# Side-chain recognition between a minibinder and a Pseudovibrio chemotaxis protein

The target is a methyl-accepting chemotaxis protein from Pseudovibrio, possibly a single domain of it.

Target sequence: MTDTGKEKCAHTSLRNEVDQLRLSSNHLKNLMYSMSVVMSERMEHTQEYEALLTLFDTVRNQVENVETSANAISEFVEICAPEAPASK

Starting minibinder sequence: MSLRESVEEIVRALSTVAEFFPEFAEQFEEPAETARKVVEEVEKLASSPSLSAAFREFLREILGENN

In silico complex, binder last:
């Protein structure tokens, strides 16, 4: 009901969502690797295979950007709500 | 560059990959939805009056409004 409670819920919710994003990013990296093996078996170095490898590289770069943003959010949350109580 | 643009590119690239590998399409849904939910949560918090202006401005920079 108080603003303090809503702010605490928002920080906790965001921290949880960022943690889920990190897990999903790692899962996506693992999926990309597994798919590269399947692509090698199915596509035999077709023109489509080369295009897909380019898309995978794009995903990898963007996942790194997402992880950088996730880390920045986590650092900001830690600054605003350190281990000490944020009663002020 | 920005969190929003990065997530959109990831979702678009995964959709294209799923066209060649339909059996993986469902496996992409969870990561794509998780990424979209984070962007939506950050967008909501960036407009939330219960947060400080500095926190809202920081979140807007993360979303890519810094450009």
């Amino acid at each position: 009901m108080t603003d303090t409670g809503k702010e605490k819920c928002a920080h906790t919710s965001l921290r949880n969502e960022v943690d889920q994003l990190r897990l999903s990013s790692n899962h996506l990296k693992n999926l990309m690797y597994s798919m590269s093996v399947v692509m090698s078996e199915r596509m035999e170095h077709t023109q489509e295979y080369e295009a897909l490898l380019t898309l995978f590289d794009t995903v990898r770069n963007q996942v790194e950007n997402v992880e950088t943003s996730a880390n920045a959010i986590s650092e900001f949350v830690e600054i605003c709500a350190p281990e000490a109580p944020a009663s002020k | 560059m920005s969190l929003r643009e990065s997530v959109e590119e990831i979702v678009r690239a995964l959709s294209t990959v799923a066209e060649f590998f339909p059996e993986f399409a469902e496996q992409f849904e969870e990561p794509a939805e998780t990424a979209r939910k984070v962007v939506e949560e950050v967008e909501k918090l960036a407009s939330s009056p219960s947060l400080s202006a500095a926190f809202r401005e920081f979140l807007r920079e993360i979303l890519g409004e810094n450009n």

All structures and effects on binding described here are computed rather than measured, and reflect how a structure prediction model judges the interface.

## 1. E23R + T34D

With E23R + T34D, predicted affinity is essentially unchanged. Binder E23, in the loop after helix 1, forms a salt bridge with target R42 that arginine cannot keep. In helix 2, T34 lies against target Q20 and L21 and hydrogen-bonds to S24, whereas aspartate only grazes S24. New contacts elsewhere, including binder L14 with target V59, may offset these losses. The starting design remains the baseline.

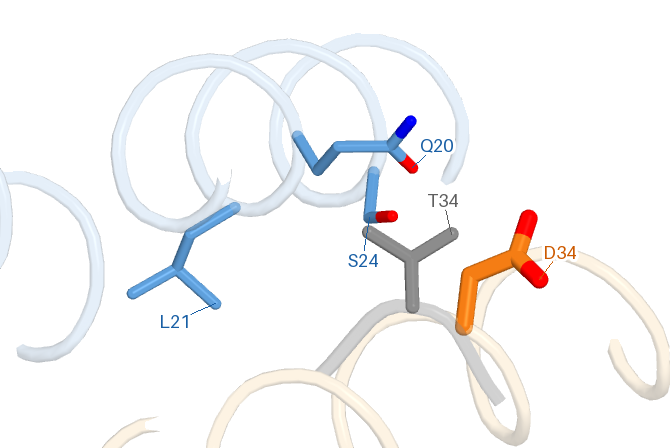
T34D beside target Q20, L21 and S24, with the old side chain in gray, the new one in orange and target residues in blue. Each close-up shows one of several predicted models, with close polar atoms joined by dashes; some don't hold up in repeat predictions, and the text doesn't count them.

## 2. P31A

P31A is expected to reduce affinity. Binder P31, in helix 2, makes only marginal contact with target S24, yet the alanine variant cannot be placed reliably on the target. So small a contact hardly explains the result; proline's compact ring or its restraint on the backbone may matter. The substitution is dropped.

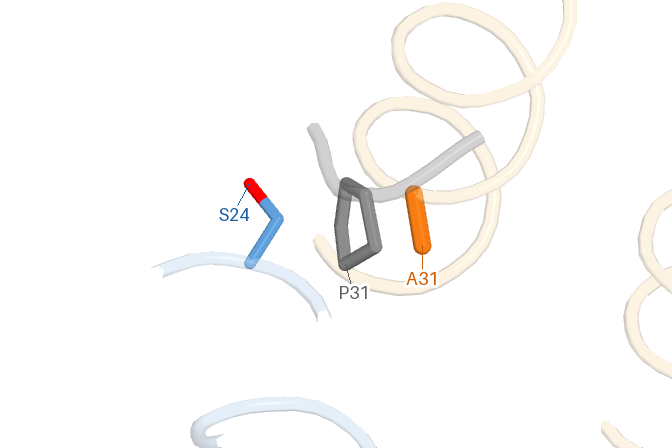
P31A near target S24, with the variant overlaid on the earlier design's pose.

## 3. Q27D + F55M

Q27D + F55M is predicted to stabilize the complex. In binder helix 2, aspartate keeps glutamine's contact with target L31. In helix 3, F55 touches target H11 and F76, while methionine leaves H11 and lies along F76, V77 and C80. A flexible, nonpolar chain may follow this patch better than a rigid ring, although neither substitution is tested alone. Both enter the baseline.

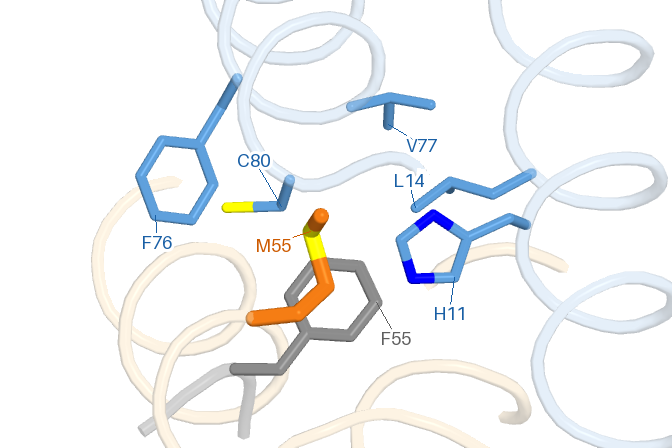
F55M among target H11, L14, F76, V77 and C80.

## 4. V7G + E23Q + F28L

Predicted affinity falls with V7G + E23Q + F28L. Binder F28, in helix 2, spans target L28, L31, M32 and M35, of which the smaller leucine retains only M35. Glutamine at loop position 23 gives up the salt bridge to target R42. Glycine loses V7's faint contact with target V66 and may also loosen helix 1. The pose shifts, any of these changes could contribute, and none is kept.

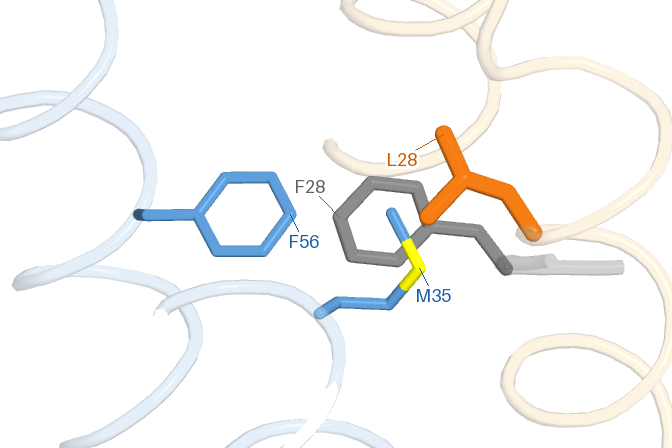
F28L with target M35 and F56, showing the old binder superimposed on the new pose.

## 5. V17L

V17L comes out ahead in the prediction. Binder V17, in helix 1, meets a hydrophobic patch formed by target M35, L55 and F56. Leucine keeps M35 and L55 but not F56, so added contacts do not account for the gain. It may bury more nonpolar surface, and it generally suits a helix better than β-branched valine. L17 joins the baseline.

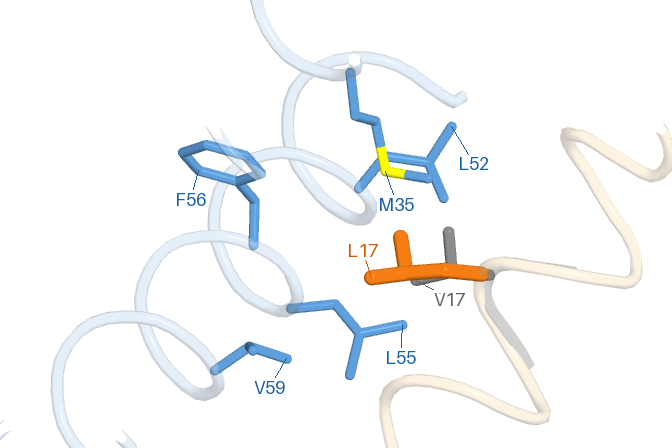
V17L surrounded by target M35, L52, L55, F56 and V59.

## 6. M1E + L17K

M1E + L17K is expected to reduce affinity sharply, and no dependable binding arrangement emerges. Binder M1, at the chain's tip, only brushes target Q62 and N65, whereas L17 rests against target M35 and L55. Lysine would bring a charge into that nonpolar setting, which makes it the likelier cause, though the pair is not separated. The baseline stands.

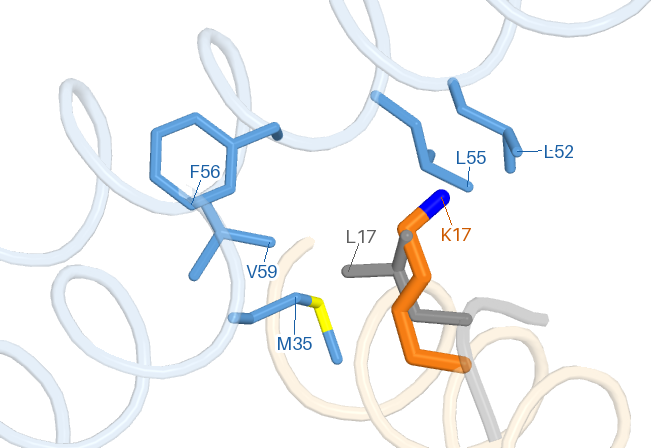
L17K superimposed on the earlier design's pose, near target M35, L52, L55, F56 and V59.

## 7. F58L + L59F

F58L + L59F is predicted to destabilize the complex severely. In binder helix 3, F58 covers target A72, I73 and F76, and L59 contacts target L14 and I73. Exchanging them preserves the composition but leaves the docking uncertain. Hydrophobic character alone is evidently insufficient, and the ring probably has to sit where there is room for it. The exchange is discarded.

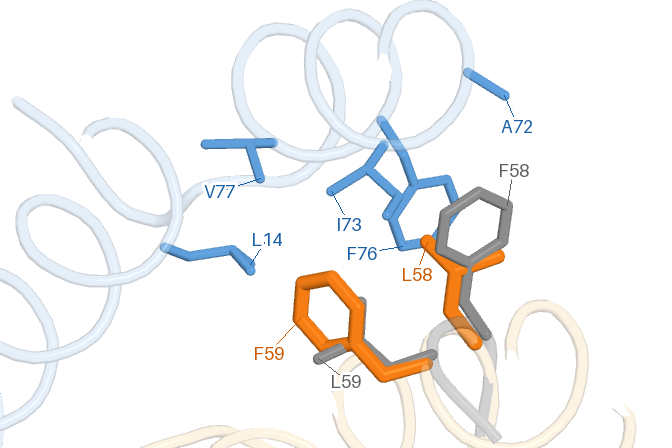
F58L + L59F overlaid on the earlier design's pose, with target L14, A72, I73, F76 and V77.

## 8. F21N

With F21N, predicted affinity falls. From the loop after helix 1, binder F21 reaches target M35, V38, M39, M43 and L52. Asparagine retains only M43, and as the pose shifts, binder L17 loses target M35 and binder E23 loses its salt bridge. A small polar amide seems a poor replacement for a ring that anchors the loop in a hydrophobic cluster. F21 stays.

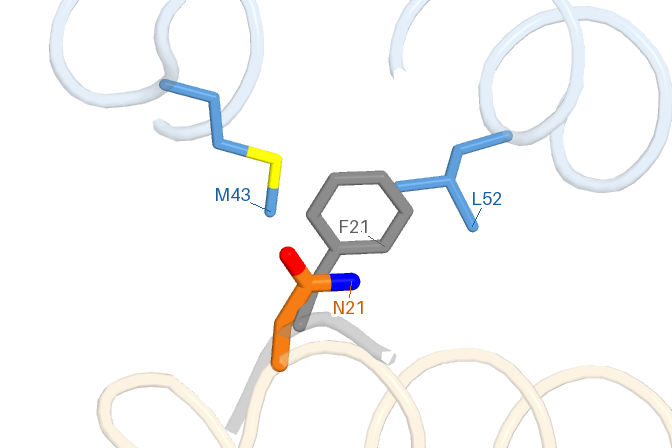
F21N beside target M43 and L52, with the old binder placed on the new pose.

## 9. L14Q + F28H

L14Q + F28H comes out far behind in the prediction, with no well-defined binding mode. Binder L14, in helix 1, sits at the edge of contact with target L28, M32 and V59, while F28 in helix 2 presses against target L31, M32 and M35. Both replacements bring polar groups to a greasy surface, where shedding their water is probably costly. Their separate effects are unknown, and neither is adopted.

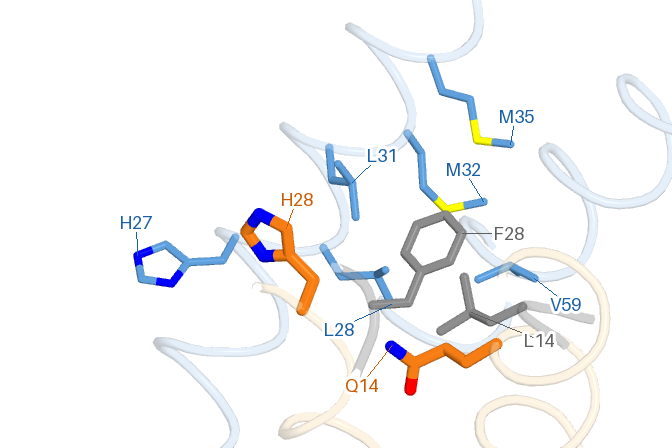
L14Q + F28H with target H27, L28, L31, M32, M35 and V59.

## 10. I10L + E41N + I62K

I10L + E41N + I62K is expected to reduce affinity. Leucine in binder helix 1 keeps the contacts with target Q62 and V63, and lysine in helix 3 keeps target I73. In helix 2, asparagine removes E41's like-charge approach to target E17 and touches target S13 and L14 instead. These changes look benign, but binder L3 loses target L21 and S69, and binder S6 loses its packing with target Q62. No single cause stands out, and the baseline is retained.

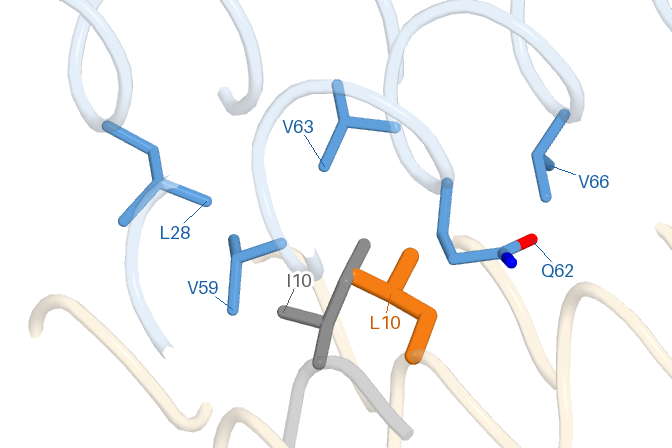
I10L among target L28, V59, Q62, V63 and V66.

## 11. S52H + I62L

Predicted affinity falls steeply with S52H + I62L. At binder position 52, in the loop before helix 3, histidine skims target E7 just as serine does. Leucine at position 62 keeps isoleucine's contact with target I73. Only the contact of binder L3 with target L21 disappears, too little to explain so large an effect. The candidate is set aside.

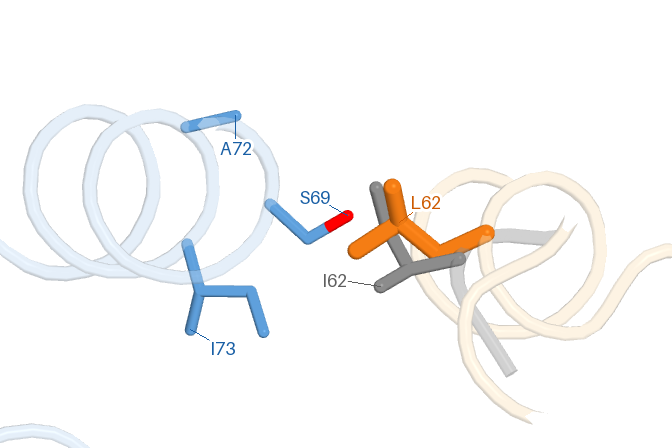
I62L next to target S69, A72 and I73.

## 12. D27E + P31A

D27E + P31A is predicted to destabilize the complex greatly, leaving the binder's position unresolved. In the baseline's helix 2, D27 touches target L31, and P31 now nestles against target S24, H27 and L28. P31A is already unfavorable alone in candidate 2, so losing the ring probably contributes again. Whether the longer glutamate adds to the penalty is unclear. Neither is carried forward.

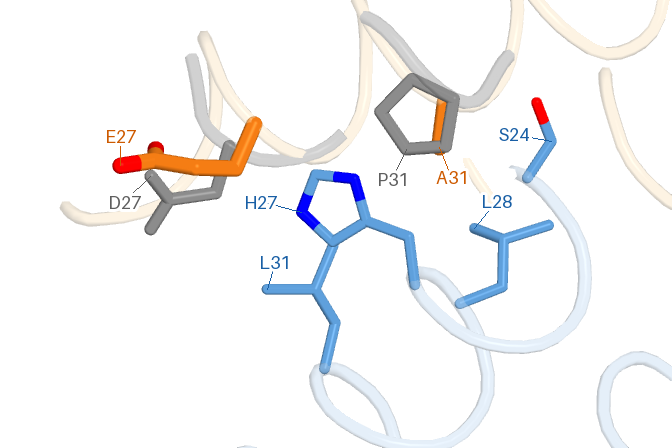
D27E + P31A mapped onto the earlier design's pose, beside target S24, H27, L28 and L31.

## 13. S6Q + I10L + K37R

S6Q + I10L + K37R is expected to enhance affinity. In binder helix 1, the longer glutamine trades S6's hydrogen bond to target Q62 for one to S69, and L10 adds target V66 to its contacts with Q62 and V63. In helix 2, K37 has no persistent partner, but arginine reaches target E17, a good match in charge.

The pose shifts, bringing binder L17 against target F56 while binder L3 loses contacts. I10L also appears in the unfavorable candidate 10, so the credit belongs to the combination, which becomes the baseline.

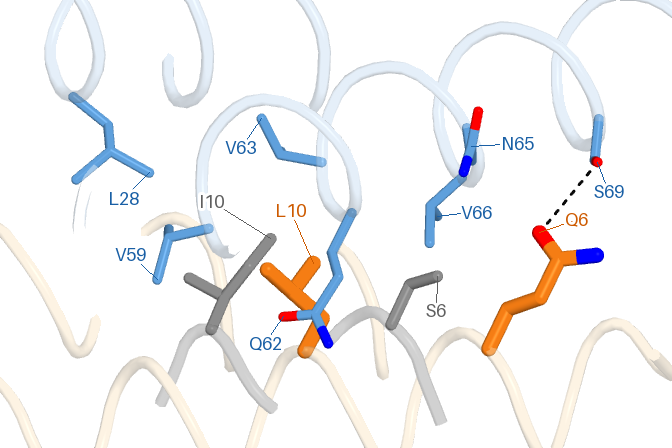
S6Q + I10L with target L28, V59, Q62, V63, N65, V66 and S69.

## 14. F20Y + F24V + D27L

F20Y + F24V + D27L comes out behind in the prediction. At the end of binder helix 1, F20 contacts target L52 and L55, whereas tyrosine keeps only L52. In the loop, F24 covers target L31 and M35, and the shorter valine holds neither. Leucine at position 27 preserves the contact with target L31. Reduced aromatic coverage is a plausible explanation, though it is not isolated. The baseline is unchanged.

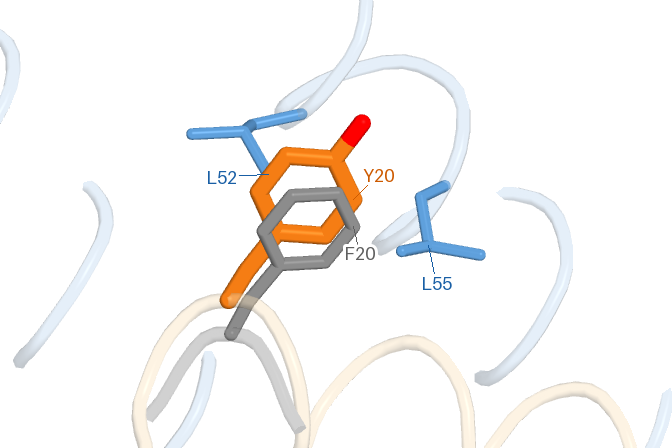
F20Y against target L52 and L55.

## 15. E41W

E41W is predicted to destabilize the complex. Binder E41 lies along target S13, L14 and E17, despite sharing E17's charge. Tryptophan removes that repulsion and touches target A10, S13 and L14, but farther along helix 2, binder F28, P31 and V38 lose target M35, L28 and L21, respectively. The large ring may disturb how the helix seats. E41 is kept.

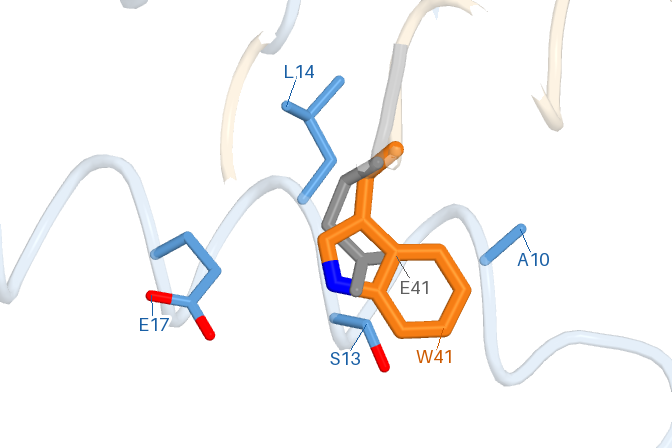
E41W alongside target A10, S13, L14 and E17.

## 16. T34V + I62K

Predicted affinity rises with T34V + I62K. In this baseline, binder T34 contacts target Q20 and L21 but no longer hydrogen-bonds to S24. Valine keeps those contacts with a similar shape and may spare the cost of burying a hydroxyl. In helix 3, lysine maintains contact with target I73, presumably through its aliphatic stem. The contacts do not reveal which substitution helps, and both pass into the baseline.

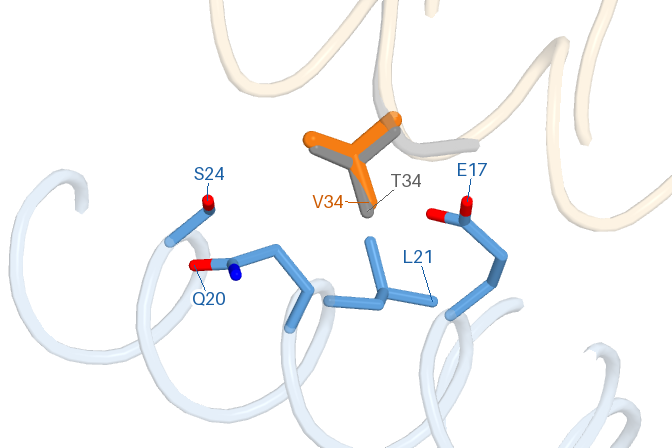
T34V near target E17, Q20, L21 and S24.

## 17. P31F

P31F is expected to reduce affinity. Binder P31 touches target L28, and phenylalanine extends this to target L21, S24, S25 and V63. Meanwhile binder L14, L17 and F21 lose target L28, V59 and L52, respectively, so local gains may come at the expense of neighboring packing. With alanine also unfavorable, the site appears to suit proline's particular geometry. P31 remains.

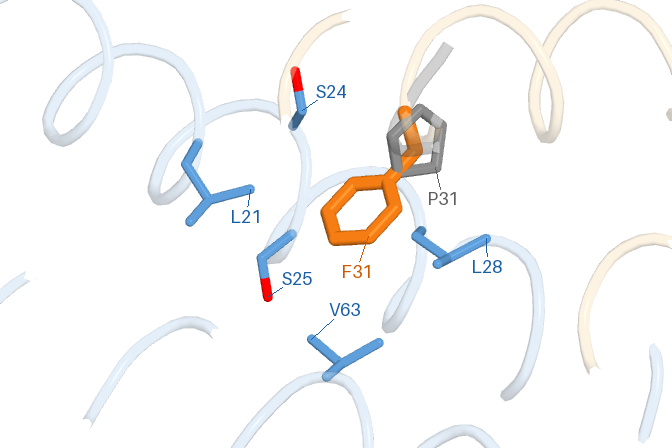
P31F amid target L21, S24, S25, L28 and V63.

## 18. L17A + F20R

With L17A + F20R, predicted affinity drops markedly. In binder helix 1, L17 contacts target L55, F56 and V59, while alanine only grazes M43 and L52. Arginine exchanges F20's contacts with target L52 and L55 for a salt bridge to target E48. The pose shifts, and binder E30 loses its hydrogen bond to target S24. The ion pair apparently cannot repay the lost hydrophobic packing, and the candidate is dropped.

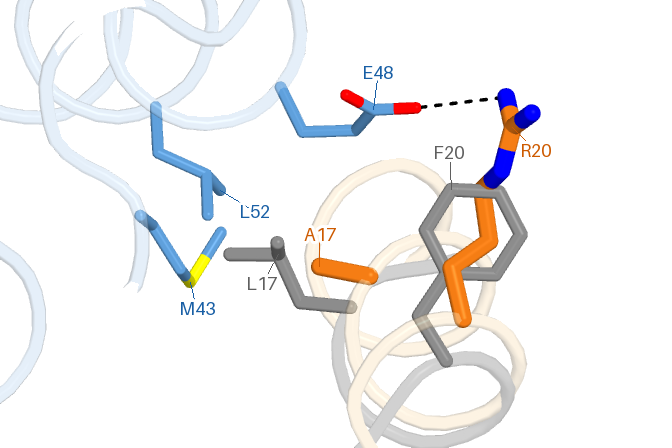
L17A + F20R with target M43, E48 and L52, showing the old binder aligned to the new pose.

## What the target wants from a binder

The best design is candidate 16, which carries S6Q + I10L + V17L + Q27D + T34V + K37R + F55M + I62K. Its interface is modelled with confidence, and it comes out far ahead of the starting design in the prediction.

Final sequence: MSLREQVEELVRALSTLAEFFPEFAEDFEEPAEVARRVVEEVEKLASSPSLSAAMREFLREKLGENN

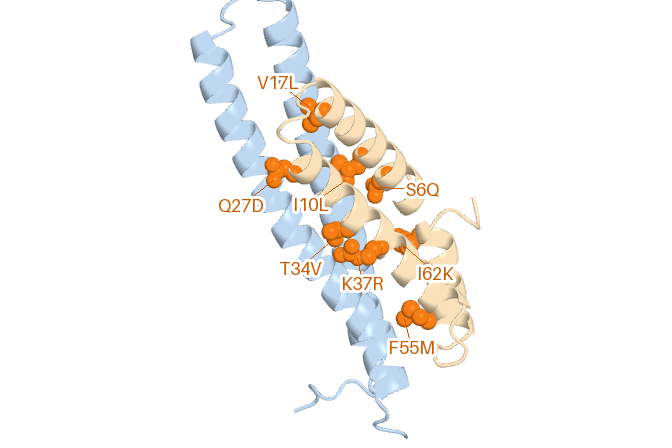
The final complex, with the target in pale blue, the binder in pale orange and side chains that differ from the start as orange spheres.

The predictions favor a broad, closely fitted hydrophobic face. Binder L17 meets target L55, F56 and V59, and is preferred to valine. Around it, phenylalanines at binder positions 20, 21, 24 and 28 cover target L28, L31, M35, L52, L55 and F56, with F21 supported by a single substitution. Binder L10 and L14 extend this face toward target V63, V66 and L28. In helix 2, proline is preferred at position 31, and valines at 34 and 38 suit target L21. In helix 3, M55, F58 and L59 cover the patch at target F76, V77 and C80.

Polar partners line this face in the final model. Binder Q6, D27 and E30 hydrogen-bond to target S69, H27 and S24, respectively, and binder R37 forms a salt bridge with target E17. Their individual worth is untested.

The predictions argue against small, polar or charged replacements in the hydrophobic cluster, against exchanging binder F58 and L59, and against large rings at binder positions 31 and 41. They give little reason to pursue a new contact or salt bridge when it costs the surrounding nonpolar fit.